# Side-chain swaps in a minibinder against a DUF3598 domain-containing protein

The target was a DUF3598 domain-containing protein from Pseudomonadota.

Target sequence: MTALINEPGVREAMPLLASNEGVWEGWYRYYDAKTGELTDQHRSRLICRLFSKDGVDHYHQTNHYYWDDGRAEVRDFPAIYRDGRIWWDNDLIKGWAAAMQPDDFNRSTCLNWTRHDEPGIYLYEMIQNNDERTNRARTWQWFRDGKCYQRTLIDEVFVTRDWKNWSDESAPDI

Starting binder sequence: DEDEDDFEYFEKQSKLHKLQNRLSRKLLAAAKAAGGDIKAMSKFLQKFFRKNSDNPDEVLDREEEVEEFLFSQI

In silico complex, binder last:
């Protein structure tokens, strides 16, 4: 069984996910699933990095969040590529992302993940990119006890592929 | 080599980000209780941690001293 030694890396196996490498800016908006009311929102800057270490491809995402009241947070989401997916297993989340090809378009990525700071929940995320790779929409469905209780809608614009030279001086003006 | 340096760098950055989040929550709550300027304090904290991102051990090895210093700014 020698074919397994030459498995493709993440750029070849998941070209849509790999096309997200770079910097994205946008908004996160959180909604109560029962009432539909907006419960929170903040701006974001996501820095998505691809690199290899010891023959393993890494997808490392850093999220900067900025609230209108001046609060800011920075969260890191390291992932590795293995067996057709990227995988998170850190102290904040556990989960995976996989490409979806239900049609002739290459526009959709599906994610399933859990958060350690909210035991008993799971999330499904969809990422859908436009063909120009300039915009994407992400949706989160938050489940607890078999019911969706919260939705997050995320709208992002691509800023640059050159994450290695990126310098973040302030919250995004969006 | 270069990729290995990136991995080690990002591991340290993650530790610094966790400390930054924890201290920022505490300091902003304290500044709010003291009637201070929350936006100004938040910008100060972001600049402080950004300045130290190139030398994260200066902060991570001195967490208690850093916390004391930051609280003295309120």
């Amino acid at each position: 069984m020698t074919a397994l030694i030459n498995e493709p890396g993440v750029r070849e196996a998941m070209p849509l996910l790999a096309s997200n490498e770079g910097v994205w800016e946008g908004w996160y908006r959180y909604y109560d699933a029962k009432t539909g009311e907006l419960t929170d929102q903040h701006r974001s800057r996501l820095i998505c990095r691809l690199f290899s270490k010891d023959g393993v491809d890494h997808y490392h995402q850093t999220n900067h969040y900025y609230w209108d009241d001046g609060r800011a947070e920075v969260r890191d989401f390291p992932a590795i590529y293995r067996d057709g997916r990227i995988w998170w297993d850190n102290d904040l989340i556990k989960g995976w992302a996989a490409a979806m090809q239900p049609d002739d378009f290459n526009r959709s990525t599906c994610l399933n993940w859990t958060r350690h700071d909210e035991p008993g929940i799971y999330l499904y995320e969809m990422i859908q990119n436009n063909d120009e790779r300039t915009n994407r929409a992400r949706t989160w469905q938050w489940f607890r006890d078999g019911k969706c209780y919260q939705r997050t809608l995320i709208d992002e614009v691509f800023v640059t592929r050159d994450w290695k030279n990126w310098s973040d001086e302030s919250a995004p003006d969006i | 080599d270069e990729d290995e340096d990136d991995f080690e760098y990002f591991e340290k950055q993650s530790k610094l980000h966790k400390l930054q989040n924890r201290l920022s929550r505490k300091l902003l709550a304290a500044a709010k209780a003291a009637g201070g300027d929350i936006k100004a304090m938040s910008k100060f904290l972001q600049k402080f941690f950004r300045k130290n991102s190139d030398n994260p051990d200066e902060v991570l090895d001195r967490e208690e001293e850093v916390e004391e210093f930051l609280f003295s700014q309120i």

All structures and binding outcomes here were computed, not measured.

## Trial 1: E2A and K18Q

Binder Glu2, in the N-terminal loop, formed a salt bridge with target Lys164, and Lys18, in helix 1, formed one with target Asp91. The E2A/K18Q variant showed essentially unchanged predicted binding and was not kept. Neither Ala2 nor Gln18 held a steady contact, which suggested that both bridges contributed little, as is common for charge pairs exposed to water.

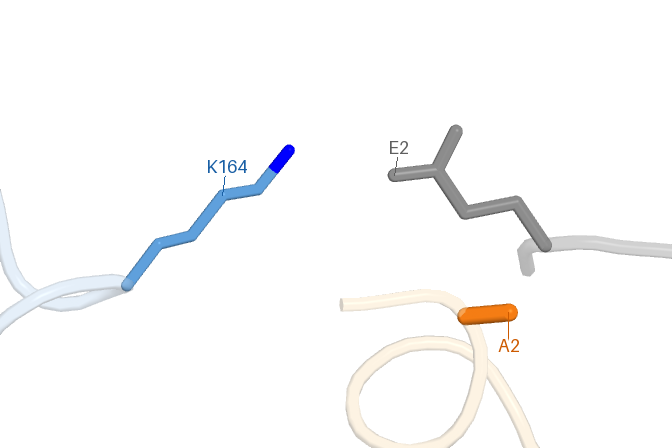
E2A beside target Lys164, with the old side chain in gray, the new one in orange and target residues in blue. The close-ups each come from a single predicted structure, whose polar contacts are dashed; the text goes by what most predictions agree on, which may be fewer bonds.

## Trial 2: H17F

Binder His17, in helix 1, rested against target Val74 and Asp76 and hydrogen-bonded to Asp76. H17F was expected to weaken the complex greatly and was dropped. The variant could not be placed reliably on the target. Phenylalanine offers a ring but no hydrogen bond, so it probably left the Asp76 carboxylate facing a larger, nonpolar neighbor.

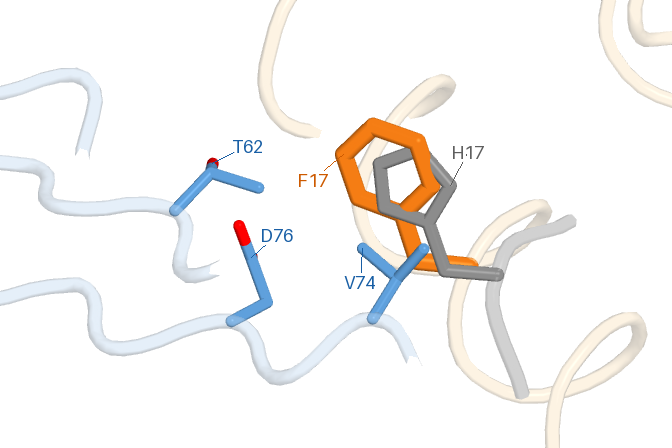
H17F with target Thr62, Val74 and Asp76.

## Trial 3: K18Q, K39N and R50M

Binder Lys18 paired with target Asp91. In helix 2, Lys39 lay against target Asp69, and Arg50 grazed target Glu169. In the predictions, this variant looked like a worse binder than the best design so far and was set aside.

Gln18 only brushed target Asp91, Asn39 made faint contact with target Asp68, Asp69 and Gly70, and Met50 settled against target Glu169. Removing three positive charges near acidic residues may have been the cost. K18Q had been tolerated in trial 1, which pointed more toward the other two swaps.

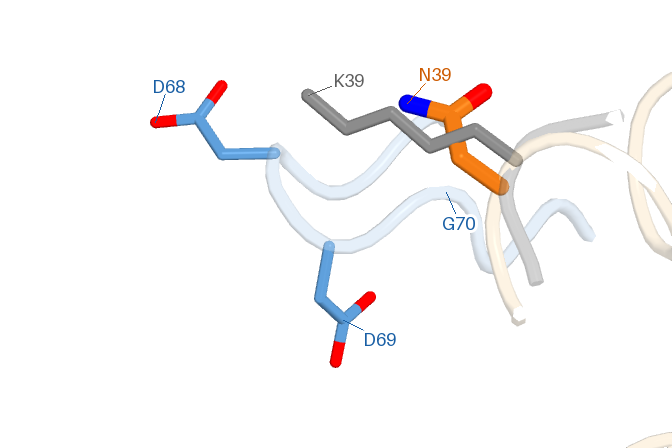
K39N with target Asp68, Asp69 and Gly70.

## Trial 4: D3H, E4D and R25F

In helix 1, binder Asp3 sat against target Ser52 and hydrogen-bonded to its backbone, while Glu4 skimmed target Lys53. Arg25 formed a salt bridge with target Glu73, close to the like-charged target Arg75. Against the best design so far, predicted binding came out weaker, and the swaps were discarded.

His3 merely grazed target Phe51 and Lys164, Asp4 grazed target Ser52, and Phe25 found no lasting partner. Losing either the hydrogen bond or the salt bridge could have explained the decline.

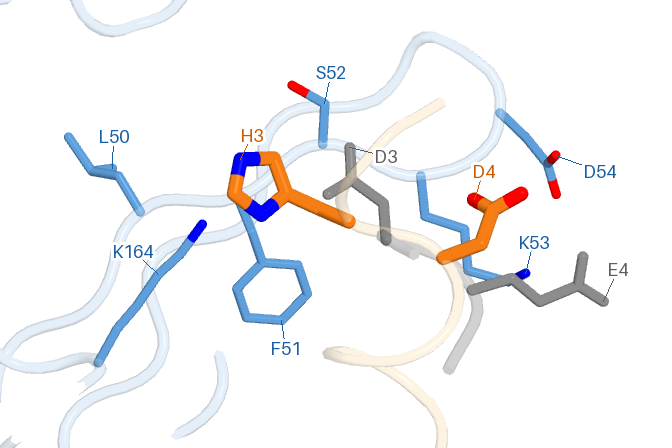
D3H and E4D with target Phe51, Ser52, Lys53, Asp54 and Lys164.

## Trial 5: D6Q, S14L and R25E

Along helix 1, binder Asp6 lightly touched target Lys164, Ser14 lay against target Asp76, and Arg25 paired with target Glu73. Versus the best design so far, the variant was predicted to bind far worse, and it was dropped.

No dependable bound arrangement emerged. Glu25 would have faced another acid, and Leu14 would have brought nonpolar bulk up to a carboxylate. Both were plausible penalties, but neither could be separated from the other or from D6Q.

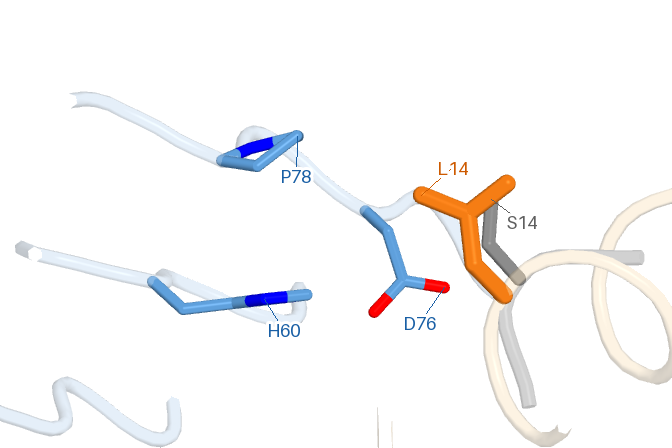
S14L with target His60, Asp76 and Pro78.

## Trial 6: R50Y

Binder Arg50 made only glancing contact with target Glu169. R50Y basically pushed predicted binding nowhere, so arginine stayed. Tyr50 hydrogen-bonded to the backbone of target Ser167 and lay against Ser167 and Glu169. These added contacts near the target's C-terminus may only have offset the lost charge attraction.

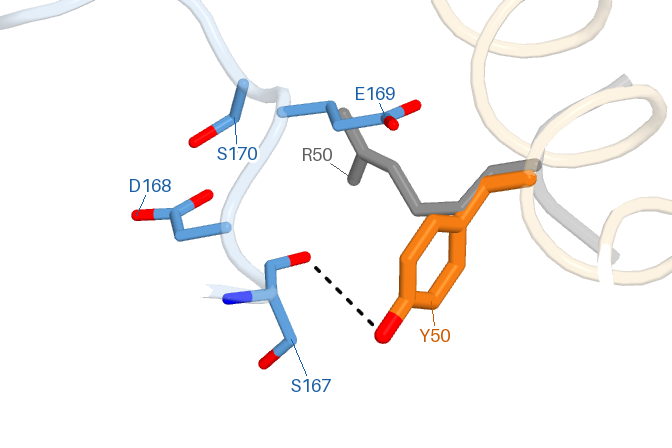
R50Y with target Ser167, Asp168, Glu169 and Ser170.

## Trial 7: Q20I

Binder Gln20, in helix 1, just reached target Val74. The Q20I variant showed poorer predicted binding and was not kept. Ile20 made no steady contact, so it gained nothing from the nearby valine. The loss of so faint a contact did not really explain the decline.

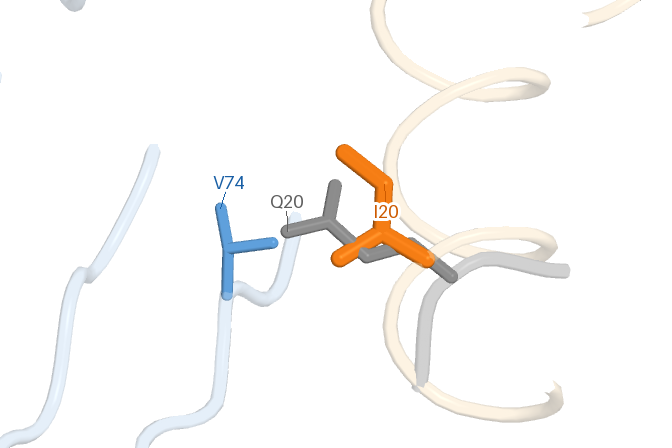
Q20I with target Val74.

## Trial 8: S14E

Binder Ser14 rested against target Asp76. S14E was expected to leave the complex about as stable as before, and serine was retained. Glu14 hydrogen-bonded to target His60 and lay against target Asp76 and Pro78. The site evidently had room for a longer polar side chain, though repulsion from Asp76 may have cancelled the new bond's benefit.

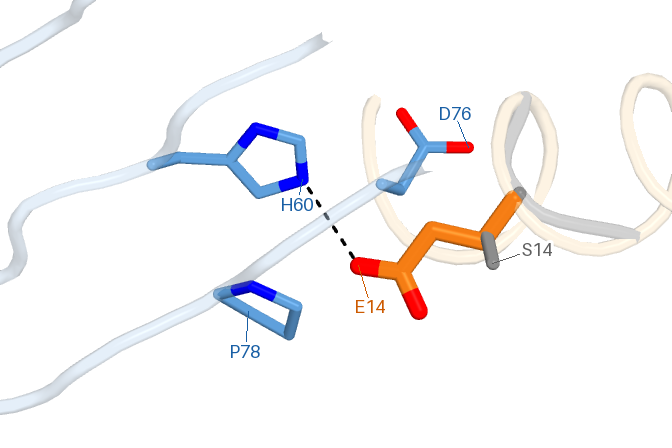
S14E with target His60, Asp76 and Pro78.

## Trial 9: F7L

Binder Phe7, in helix 1, sat against target Lys53 and His58. The F7L variant looked like a better binder in the predictions and became the best design so far. Leu7 kept both contacts and added target Phe51. A smaller aliphatic side chain probably nestled among these strand residues more easily than a rigid ring.

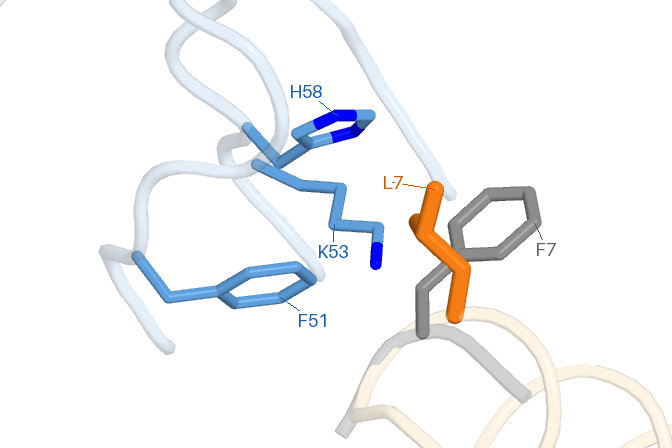
F7L with target Phe51, Lys53 and His58.

## Trial 10: L7M, K18A and R50D

Binder Leu7 contacted target Phe51, Lys53 and His58, Lys18 paired with target Asp91, and Arg50 now lay against target Glu169. Compared with the best design so far, predicted binding was weaker, and none of the swaps was kept.

Met7 held the same partners, Ala18 lost the salt bridge, and Asp50 put a negative charge against target Glu169. That repulsion was a likely contributor, although the trial did not isolate it.

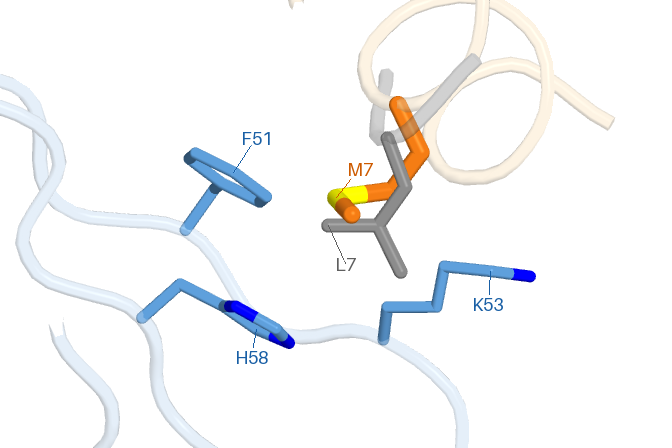
L7M with target Phe51, Lys53 and His58.

## Trial 11: L7I and K18L

Binder Leu7 again started against target Phe51, Lys53 and His58, with Lys18 bridged to target Asp91. The variant was predicted to bind about as well as the best design so far, which stayed in place.

Ile7 preserved leucine's contacts, while Leu18 only skimmed target Asp91 and Leu92. Elsewhere, binder Glu4 gained a backbone hydrogen bond with target Lys53, and binder Ser42 stopped packing against target Gly70. Position 7 seemed to accept another aliphatic shape, and the Lys18 bridge again seemed dispensable.

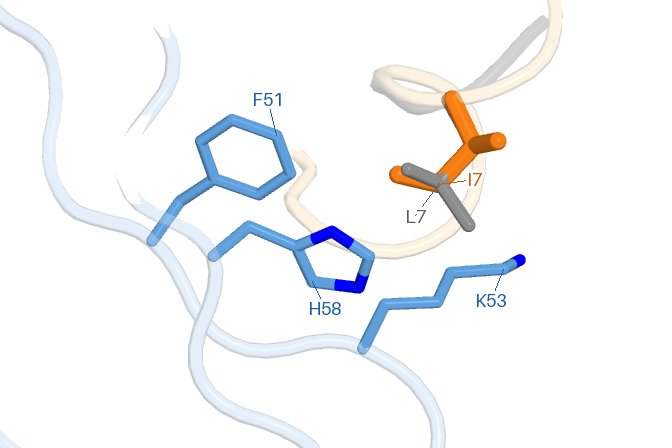
L7I with target Phe51, Lys53 and His58.

## Trial 12: F10L and S14T

Binder Phe10, in helix 1, lay against target Arg49, Phe51 and His60, and Ser14, one turn along, touched target Asp76. Together the swaps pushed predicted binding upward, and both were carried forward alongside F7L.

Leu10 and Thr14 kept the same partners, so the contacts alone did not account for the gain. Leucine may have fitted the patch more snugly, or threonine's extra methyl group may have filled space while preserving a hydroxyl near the acid. Neither swap was tried alone.

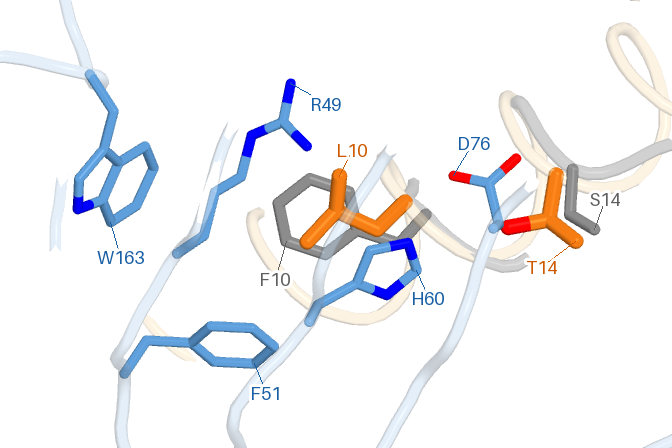
F10L and S14T with target Arg49, Phe51, His60, Asp76 and Trp163.

## Trial 13: H17G and R25N

Binder His17 contacted target Val74 and hydrogen-bonded to target Asp76, while Arg25 paired with target Glu73. The H17G/R25N variant showed much poorer predicted binding and was discarded.

Gly17 scarcely reached target Val74, and Asn25 had no steady partner. Two polar links disappeared together, and glycine also tends to loosen a helix. Trial 2 made the loss of histidine a strong suspect, without clearing R25N.

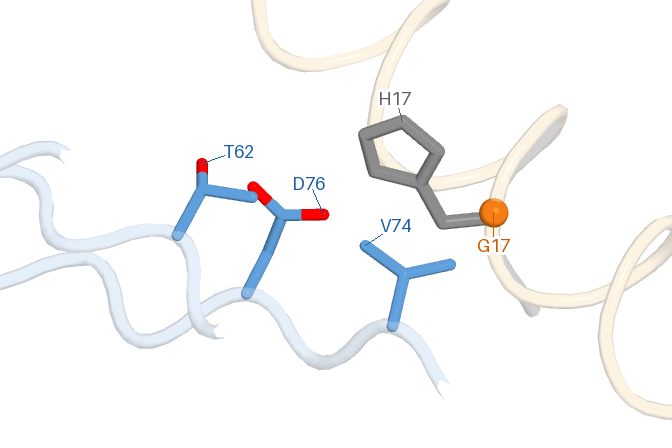
H17G with target Thr62, Val74 and Asp76.

## Trial 14: L10P

Binder Leu10 rested on target Arg49, Phe51 and His60. L10P was expected to weaken the complex severely, so leucine stayed. Pro10 made no steady contact, and binder Leu7 lost touch with target His58. Proline lacks the backbone NH that a helix needs, so it probably distorted helix 1 as well as vacating the patch.

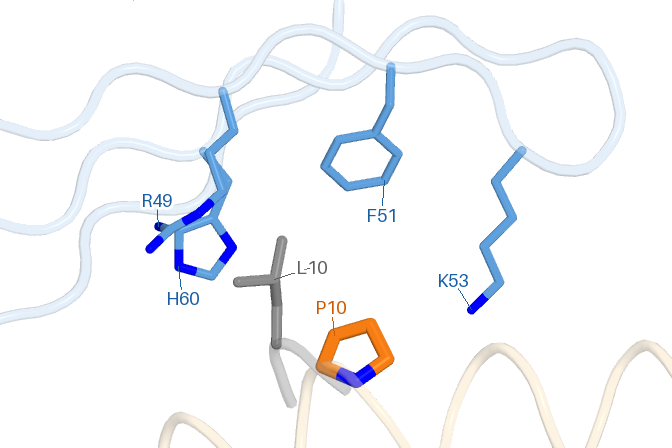
L10P with target Arg49, Phe51, Lys53 and His60.

## Trial 15: S24I, R50A and D54N

Binder Ser24, in helix 1, and binder Asp54, in the loop after helix 2, had no steady target contacts. Arg50 brushed target Glu169 and Ser170. This variant looked like a better binder in the predictions, and all three swaps joined the best design so far.

Ile24 grazed target Ala72, Ala50 lay against target Asp168, and Asn54 lightly touched target Ser167 and Glu169. Binder Lys51 now rested on target Glu169, and binder Arg25 no longer sat close to target Arg75. Less bulk at position 50 and one fewer negative charge may have let the target's acidic tail come closer, but no single swap could be credited.

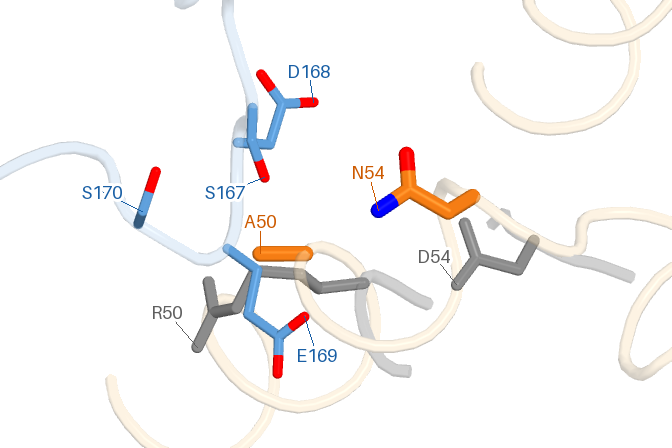
R50A and D54N with target Ser167, Asp168, Glu169 and Ser170.

## Trial 16: L7M

Binder Leu7 contacted target Phe51, Lys53 and His58. Against the best design so far, L7M was predicted to be roughly equivalent, and leucine was retained. Met7 reached the same residues, consistent with a site that accepted several aliphatic side chains. In hindsight, this shifted suspicion in trial 10 toward R50D or K18A, although the background had since changed.

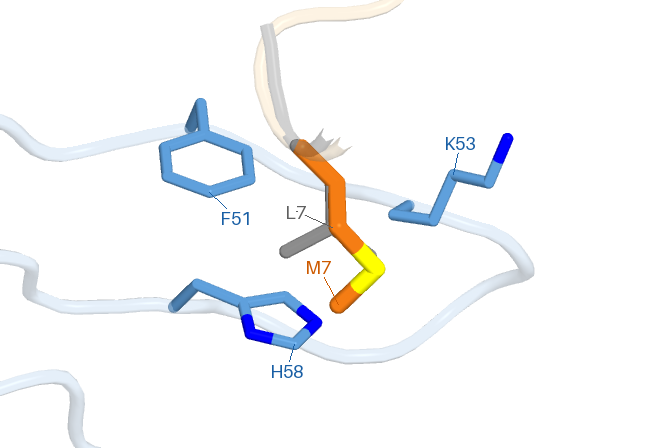
L7M with target Phe51, Lys53 and His58.

## The overall best design

The best design came from trial 15 and carried F7L, F10L, S14T, S24I, R50A and D54N. It was predicted to bind far better than the starting design, with a confidently modelled interface.

Final binder sequence: DEDEDDLEYLEKQTKLHKLQNRLIRKLLAAAKAAGGDIKAMSKFLQKFFAKNSNNPDEVLDREEEVEEFLFSQI

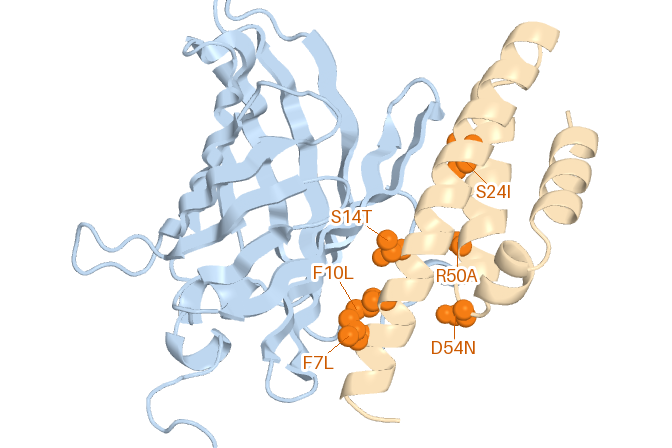
The final complex, with the target in pale blue, the binder in pale orange and the side chains that differ from the start as orange spheres.

## What the predictions favored for this target

Helix 1 carried most of the interface. The predictions favored aliphatic side chains at binder positions 7 and 10, against target Arg49, Phe51, Lys53, His58 and His60. Leucine served at both, and methionine or isoleucine appeared acceptable at 7. Beside target Asp76, they favored histidine at 17 and tolerated several polar residues at 14, with threonine in the best design. Binder Asn21, never swapped, hydrogen-bonded to the backbone of target Val74. Binder Arg25 paired with target Glu73, and every variant lacking it fared worse, though always with other swaps present. The salt bridges from binder Glu2 and Lys18 appeared optional.

On helix 2, binder Lys39, Ser42 and Gln46 met the target stretch from Tyr66 to Ala72. Near target Asp168 and Glu169, the favored combination was binder Ala50, Lys51 and a neutral Asn54.

The predictions argued against proline at binder position 10, phenylalanine at 17 and isoleucine at 20. Less directly, they argued against glycine at 17 and acidic residues at 25 or 50, where the target presented acids of its own.